Client: A binder for this HicB family protein from Clostridia faces a mixed surface: strand backbone that can hydrogen-bond, nonpolar patches, and charged groups that are costly to strip of water. Which side chains suit it?

The target is: MRNVYPVYFTKTEKNILVEVPDFDILTEGRDMNEAIDMARDAIELKCISMEDDKEDIPDPSRITELDISSGTFAEEGETIVSFVDVDSAEYRRKIDTRTVRRNVALPSWLNYEAGYFAHCI

The starting nanobody is: EVQLVESGGGLVQPGGSLTLSCAASGSTSRYNVMAWYRQAPGKKRELVAGILRLGFEKYADSVKGRFTISRDNAKNSVYLQMNSLRAEDTAVYYCAVNLFFGVEVAHWGQGTLVTVSS

Here is the predicted structure of the unmutated complex.
Amino acid sequence: MRNVYPVYFTKTEKNILVEVPDFDILTEGRDMNEAIDMARDAIELKCISMEDDKEDIPDPSRITELDISSGTFAEEGETIVSFVDVDSAEYRRKIDTRTVRRNVALPSWLNYEAGYFAHCI
Amino acid sequence: EVQLVESGGGLVQPGGSLTLSCAASGSTSRYNVMAWYRQAPGKKRELVAGILRLGFEKYADSVKGRFTISRDNAKNSVYLQMNSLRAEDTAVYYCAVNLFFGVEVAHWGQGTLVTVSS
């Protein structure tokens, strides 16, 4: 799946707070580069989780329909909205190459396409 | 493998204070969220407080102003300072880690009992 989601970025004295309203995701980054990377990773991981649970992935909200003042971090600093591109299929390929794990229950698509999924420490 | 070890639970009088501690071990670098949940008898487990690696704190409305969460990233540890304790704070408190707010908890601790009674 490829898509582009609106993301709230709120600058504080220490960091940049991240909210993805379409997924109710909250995270953060030390600077804008990290905040964008964290948003992308969080959305992509959430999409994979929802696909595995056979849930419908939310369509991106239109920026004109968002109410920034109702965001979780609205009172923490200045909030801007920007777009983050995601590619859940590419992200899934990245995680499939990391580890093979014994006797872990895997989604059926992982069992056939990538062998059984495993975490290595 | 991640292991979470809680400590600091116990019996305390109303209005008293208690500090919970949790040390995480194992491959913890990917877990941006450390959190405390609690479960009273007959109730669902609820978020008490959570903290991102870089310091953003989130609290349940019922504990705002009384509880403070903090973390020490060098020790992979999270703390819950509980002040002005009330009988309704009686519960088993669980340490938790997760990738970000908005996804299921990745790992739970075993829990530590906090009892608030006169």

Consultant: Every structure and outcome here is a computed prediction, with no laboratory measurement behind it. Each trial mutates the incumbent, the best design so far, and is compared with it. Numbering runs sequentially along each chain, without an antibody scheme.

Client: Describe the change in predicted affinity from L52Y.

Consultant: Predicted affinity falls. Leu52, in the binder's CDR2, rests against target Thr27 and Glu28. With tyrosine there is no reliable pose, so it is only an inference that the larger ring fits poorly against this strand. The starting design remains the incumbent.

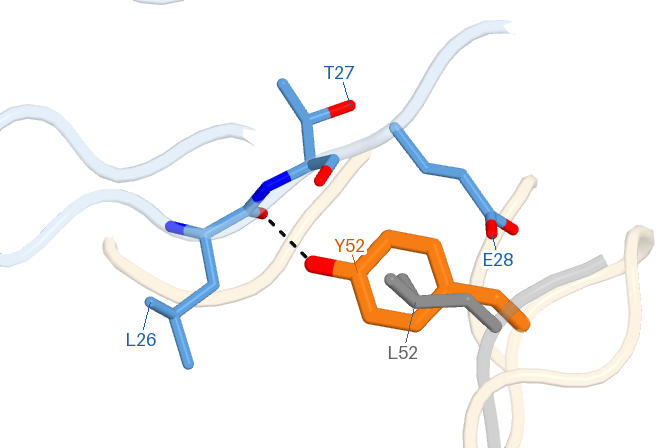
L52Y beside target Leu26, Thr27 and Glu28, with the old side chain gray, the new one orange and target residues blue. These views use one predicted model apiece and draw its polar contacts as dashes; the discussion ignores those that don't recur across predictions.

Client: How does binding shift, if at all, with S27K and L54I?

Consultant: It is predicted to stay about level, so the incumbent stands. Binder Ile54 keeps the backbone hydrogen bond to target Glu28 but trades packing on Glu28, Gly29 and Arg30 for Thr12 and Leu17. Lys27 in CDR1 only grazes target Tyr112. As the pose moves, binder Asn32 gains hydrogen bonds to the strand while Phe56 leaves target Leu17, so gains and losses may cancel.

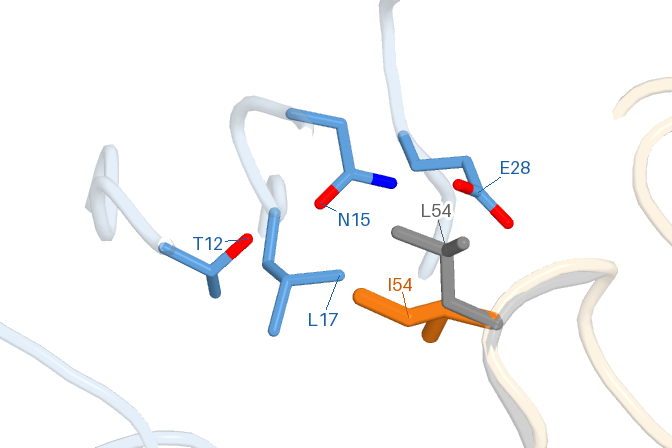
L54I near target Thr12, Leu17 and Glu28, with the old binder laid onto the new pose.

Client: Is F56D expected to enhance or reduce affinity?

Consultant: It is expected to reduce it. Phe56 in CDR2 lies against target Leu17 and Phe73, and the aspartate variant cannot be placed with confidence. A short, charged side chain is probably a poor partner for that nonpolar patch.

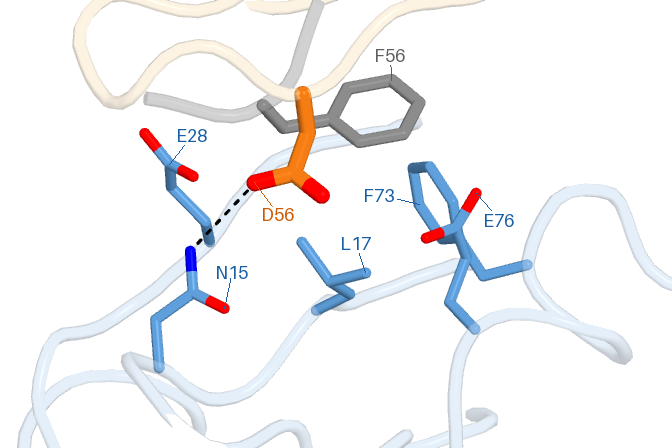
F56D with target Leu17, Phe73 and Glu76.

Client: True or false: F100P with F101R would impair recognition.

Consultant: True, and the predicted loss is large. In CDR3, Phe100 packs against target Ile25, Ala42 and Leu45, while Phe101 covers target Leu26 and pairs with it backbone to backbone. No dependable pose emerges for the variant. Proline may distort the loop and arginine may suit leucine poorly, but their effects cannot be separated.

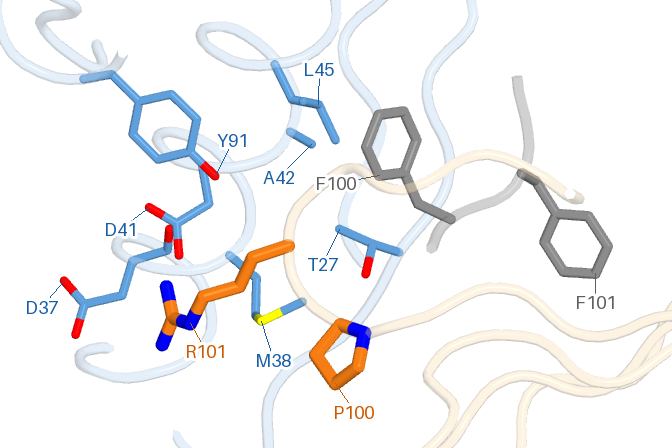
F100P and F101R laid onto the earlier pose, near target Thr27, Asp41, Ala42 and Leu45.

Client: How does F100M with F101Y look for binding?

Consultant: Poor; predicted binding deteriorates. These are milder mutations, since methionine stays nonpolar and tyrosine keeps the ring. Yet the phenylalanines' contacts with the target strand and helix give way to an uncertain pose, which leaves the cause unclear.

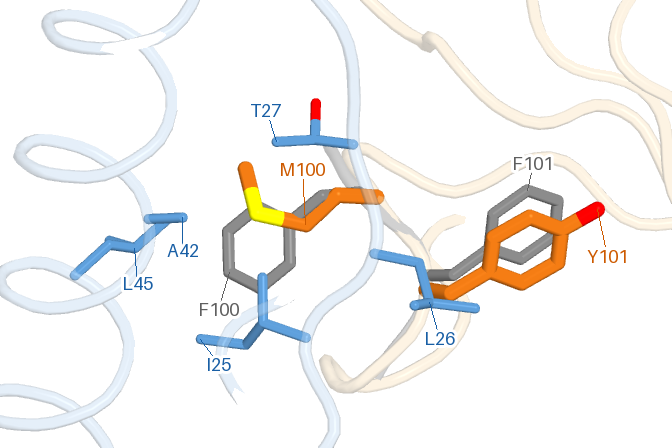
F100M and F101Y with target Ile25, Leu26, Ala42 and Leu45.

Client: What happens to affinity with S27E and F100M?

Consultant: Predicted affinity holds about steady, and neither mutation is kept. Binder position 27 makes no lasting contact either way. Met100 still reaches target Ile25 and Ala42, exchanging Leu45 for Thr27. The shifted pose adds a hydrogen bond from binder Asn32 but loses some CDR2 packing. Methionine seems tolerable, which casts suspicion on F101Y in the previous trial.

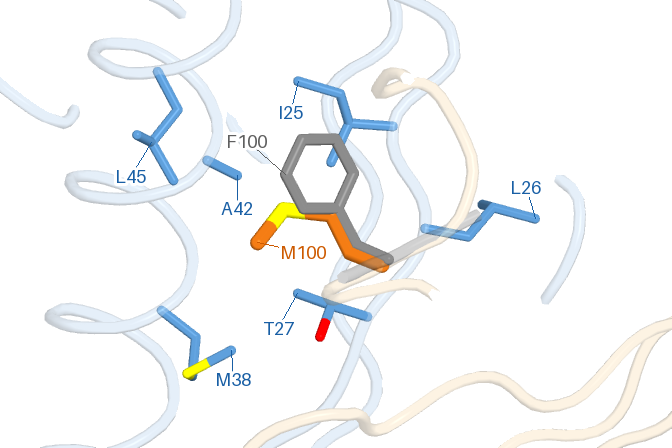
F100M among target Ile25, Thr27, Ala42 and Leu45.

Client: Does binding shift with L52Y and V103W?

Consultant: It shifts sharply downward in the prediction, with no trustworthy pose. Binder Leu52 normally sits on the target strand, and Val103 in CDR3 just brushes target Lys46. The pair fares worse than L52Y alone, suggesting that tryptophan's bulk adds a penalty.

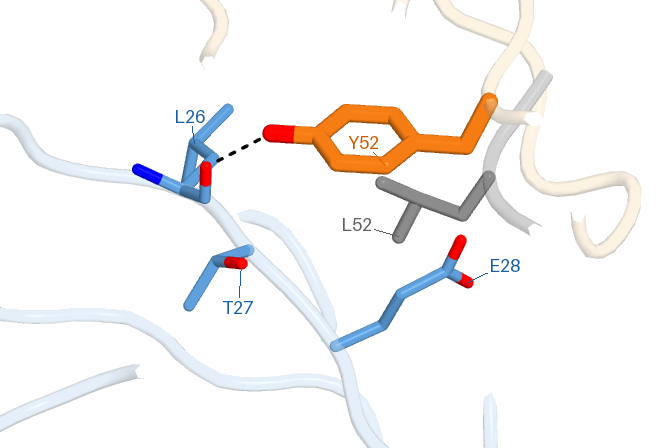
L52Y against target Leu26, Thr27 and Glu28.

Client: Should F100L with G102Y be enhancing or reducing?

Consultant: Expected to be strongly reducing. Binder Gly102 hydrogen-bonds through its backbone to target Lys46, near Phe100's nonpolar contacts, and the variant has no clear placement. Glycine may allow a bend or close approach that tyrosine cannot, though Leu100 could contribute to the loss.

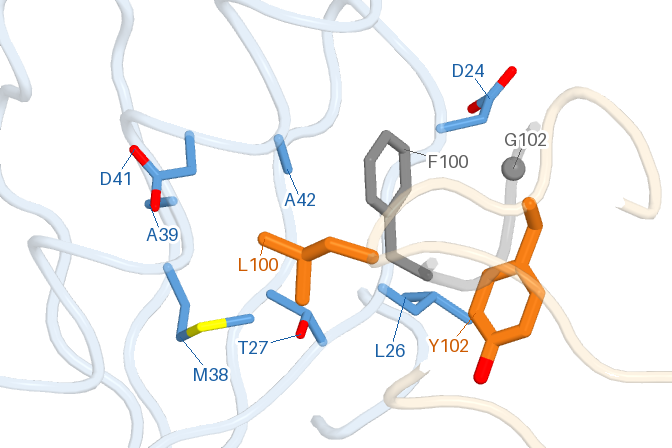
F100L and G102Y laid onto the earlier pose, near target Asp24, Leu26, Met38 and Ala42.

Client: True or false: L54S with E57A would impair recognition.

Consultant: False; predicted recognition improves greatly, and this becomes the incumbent. Binder Ser54 gives up leucine's packing, keeps the backbone bond to target Glu28 and adds another hydrogen bond to it. A small hydroxyl plausibly suits that acidic neighbor. Binder Phe56 also moves from target Leu17 to Thr72. Position 57 in CDR2 has no steady contact before or after, but removing its negative charge may help near an acidic surface, so neither mutation gets sole credit.

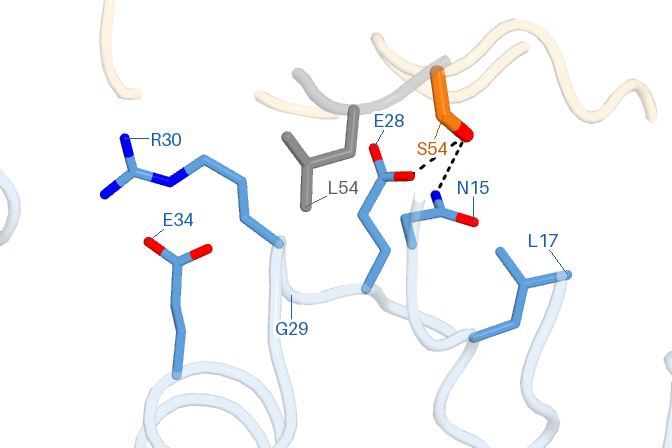
L54S with target Glu28, Gly29 and Arg30.

Client: How do L52H and S54H look together?

Consultant: Very poor; modelled binding deteriorates steeply. In the incumbent, Leu52 touches target Glu28 and Phe73, and Ser54 bonds to Glu28. The histidine variant yields no convincing pose, perhaps because two rings crowd the strand.

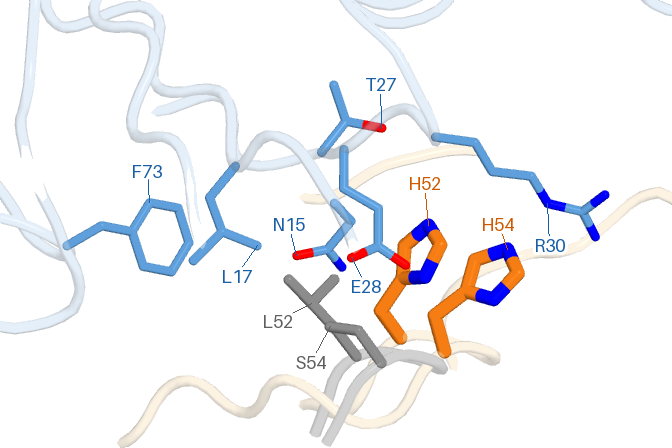
L52H and S54H near target Thr27, Glu28 and Phe73.

Client: Describe the effect of L99V.

Consultant: Predicted affinity falls. Leu99 in CDR3 lightly touches target Thr27, Leu45 and Trp109, whereas valine reaches only Trp109. Neighboring Phe100 slides off target Ile25 and Leu45 onto Met38. The shorter, beta-branched residue may act by repositioning the loop.

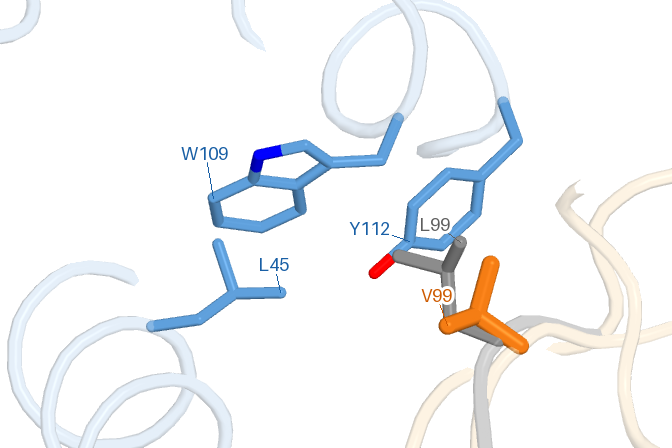
L99V with target Leu45, Trp109 and Tyr112.

Client: Which way, if any, does binding shift with the binder mutation R30H?

Consultant: It is predicted to shift upward, giving a new incumbent. Arg30 in CDR1 leans on target Asn111, while histidine has no stable contact, so the benefit looks indirect. In the altered pose, binder Asn32 bonds to the backbone of target Glu28, and Leu99's backbone bonds to target Thr27. Binder Phe100 exchanges target Ile25 for Met38.

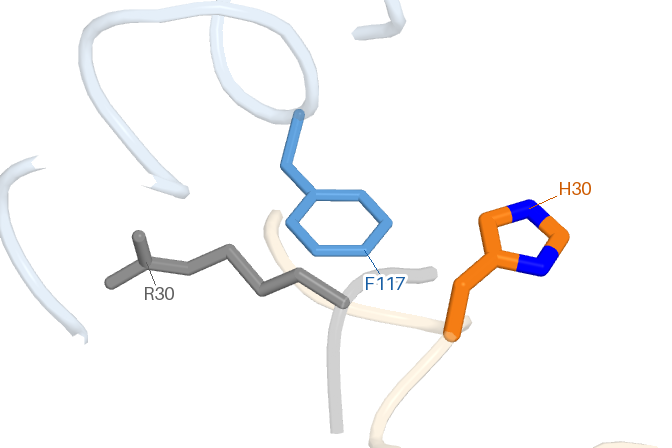
R30H and target Phe117, with the old binder laid onto the new pose.

Client: Are T28I and F56V together expected to enhance or reduce affinity?

Consultant: Expected to reduce it. In CDR1, Ile28 loses threonine's contact with target Glu113. Binder Val56 touches target Leu17 and Phe73, where phenylalanine spans Thr72, Phe73 and Glu76. Both hydrogen bonds gained in the previous trial disappear too. The ring may help hold the pose, but either mutation could be responsible.

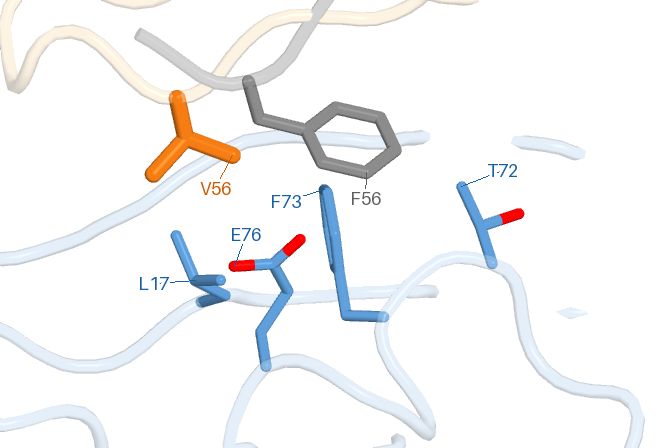
F56V among target Leu17, Thr72, Phe73 and Glu76.

Client: True or false: F101Y with H107Y would impair recognition.

Consultant: True, according to the prediction. Binder Tyr101 preserves the backbone pairing and packing with target Leu26, but Tyr107 in CDR3 loses histidine's contact with target Trp109. Binder Asn32 also loses its strand hydrogen bonds, and Val103 leaves target Ile25. The contacts at position 101 do not themselves explain the decline.

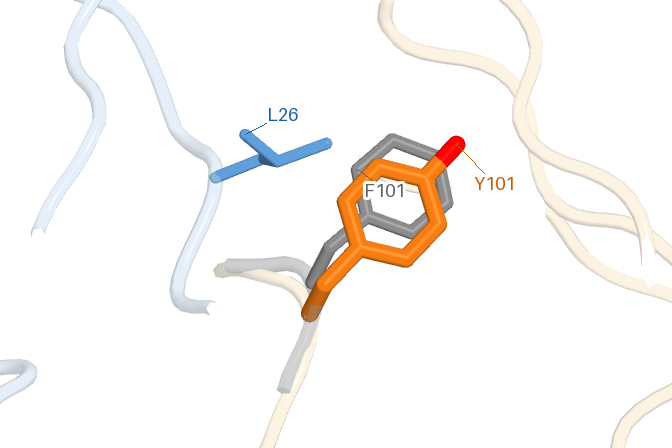
F101Y beside target Leu26.

Client: How does S27R with S54V look?

Consultant: Poor; computed binding weakens. Binder Val54 packs against target Asn15, Leu17 and Glu28 and retains the backbone bond, but lacks serine's hydroxyl. Binder Arg27 settles on target Tyr112, where serine only skims Glu113, and CDR3 packing rearranges. Losing the extra hydrogen bond to Glu28 is a plausible cause, though not an isolated one.

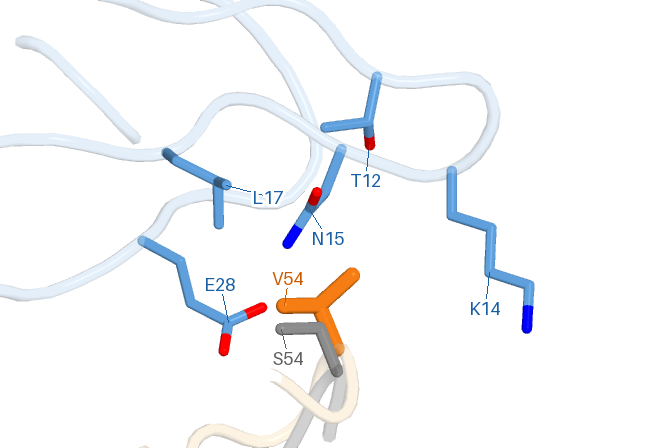
S54V with target Asn15, Leu17 and Glu28.

Client: What change in affinity follows from L99R?

Consultant: Predicted affinity rises, and Arg99 joins the incumbent. It keeps the backbone bond to target Thr27, replaces packing on Tyr112 with Met38 and Asp41, and forms a salt bridge with Asp41. Arginine seems well matched to this helix, offering a long stem for packing and a positive tip for the carboxylate.

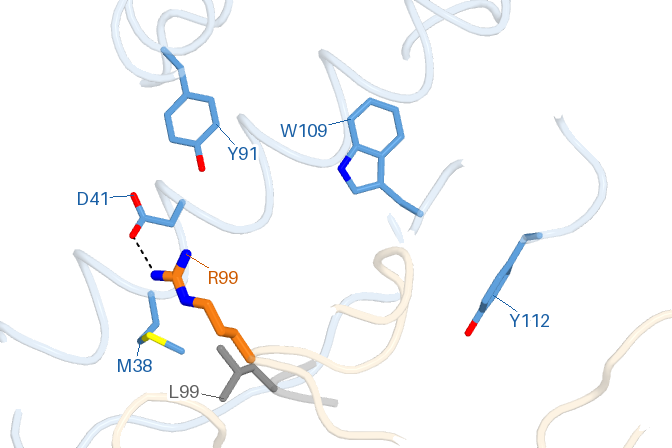
L99R with target Met38, Asp41 and Tyr112.

Client: How does binding shift, if at all, with H30R and F100A?

Consultant: Upward, in the prediction, so both are carried forward. The binder's restored Arg30 grazes target Met38 and Asp41, where histidine makes no steady contact. Ala100 retains target Thr27 but gives up Met38, Asp41, Ala42 and Leu45. Lost packing does not explain a gain. Removing the ring might let the loop settle around Arg99, but neither mutation is tested alone in this background.

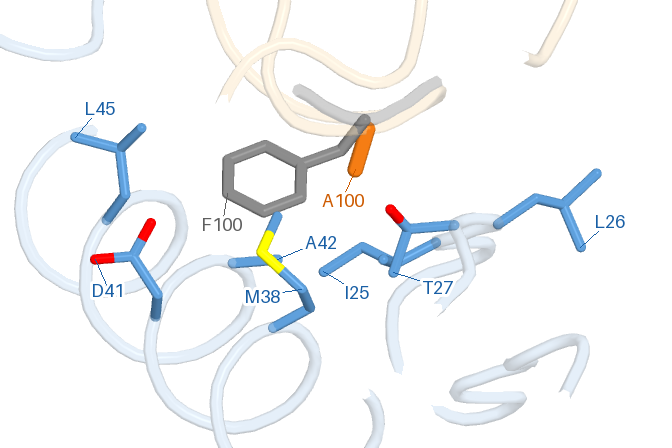
F100A near target Thr27, Met38, Asp41, Ala42 and Leu45.

Client: Is F101Y with E104F expected to be enhancing or reducing?

Consultant: Expected to be reducing. Binder Tyr101 again keeps its contacts with target Leu26, and Phe104 in CDR3 packs against target Leu45, which glutamate hardly reaches. The pose moves, but these contacts do not account for the loss. Every variant containing F101Y fares worse, although it always comes with another mutation.

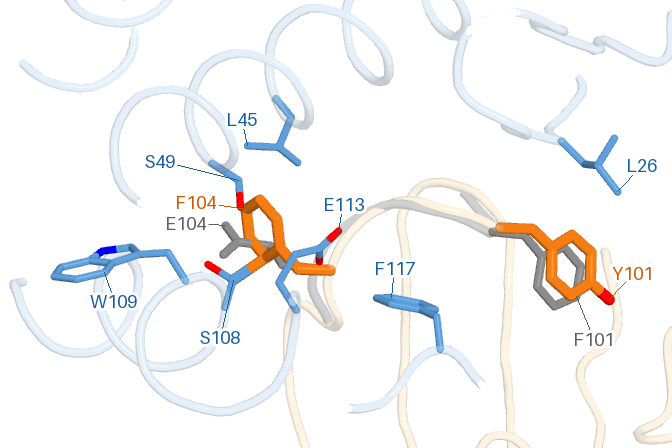
F101Y and E104F with target Leu26, Leu45 and Trp109.

Client: Which design ranks best overall?

Consultant: The one carrying L54S, E57A, L99R and F100A, with binder position 30 back at arginine. Its predicted binding is far better than the start's, and its interface is modelled with confidence.

Its sequence is: EVQLVESGGGLVQPGGSLTLSCAASGSTSRYNVMAWYRQAPGKKRELVAGILRSGFAKYADSVKGRFTISRDNAKNSVYLQMNSLRAEDTAVYYCAVNRAFGVEVAHWGQGTLVTVSS

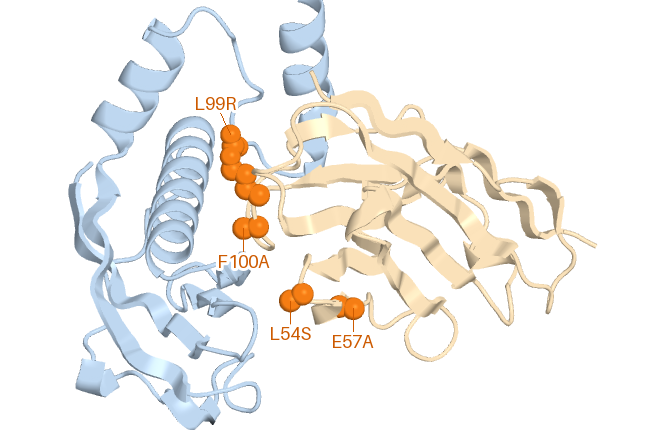
The final complex, with the target pale blue, the binder pale orange and side chains that differ from the start as orange spheres.

Client: What does this target want from a binder?

Consultant: The predictions favor hydrogen bonds along the target strand from Leu26 to Glu28, supplied by binder Asn32 and the backbones of Arg53, Ser54, Arg99 and Phe101. They also favor partners for the target's acids: a small hydroxyl at binder position 54 for Glu28, and a long positive side chain at 99 for Asp41.

Nonpolar packing surrounds those bonds, with binder Leu52 on the strand, Phe56 on target Thr72 and Phe73, and Phe101 on target Leu26. Position 100 can be small alongside binder Arg99 and Arg30. In that design, Val103 covers target Ile25, Ala42 and Leu45, the patch Phe100 occupies at the start, while Gly102 keeps its backbone bond to target Lys46.

The clearest things to avoid in the binder are tyrosine at 52, aspartate at 56 and valine at 99. Paired mutations argue, less directly, against histidines at 52 and 54, valine at 54 or 56, proline at 100, replacing Phe101, and large rings at 102 or 103.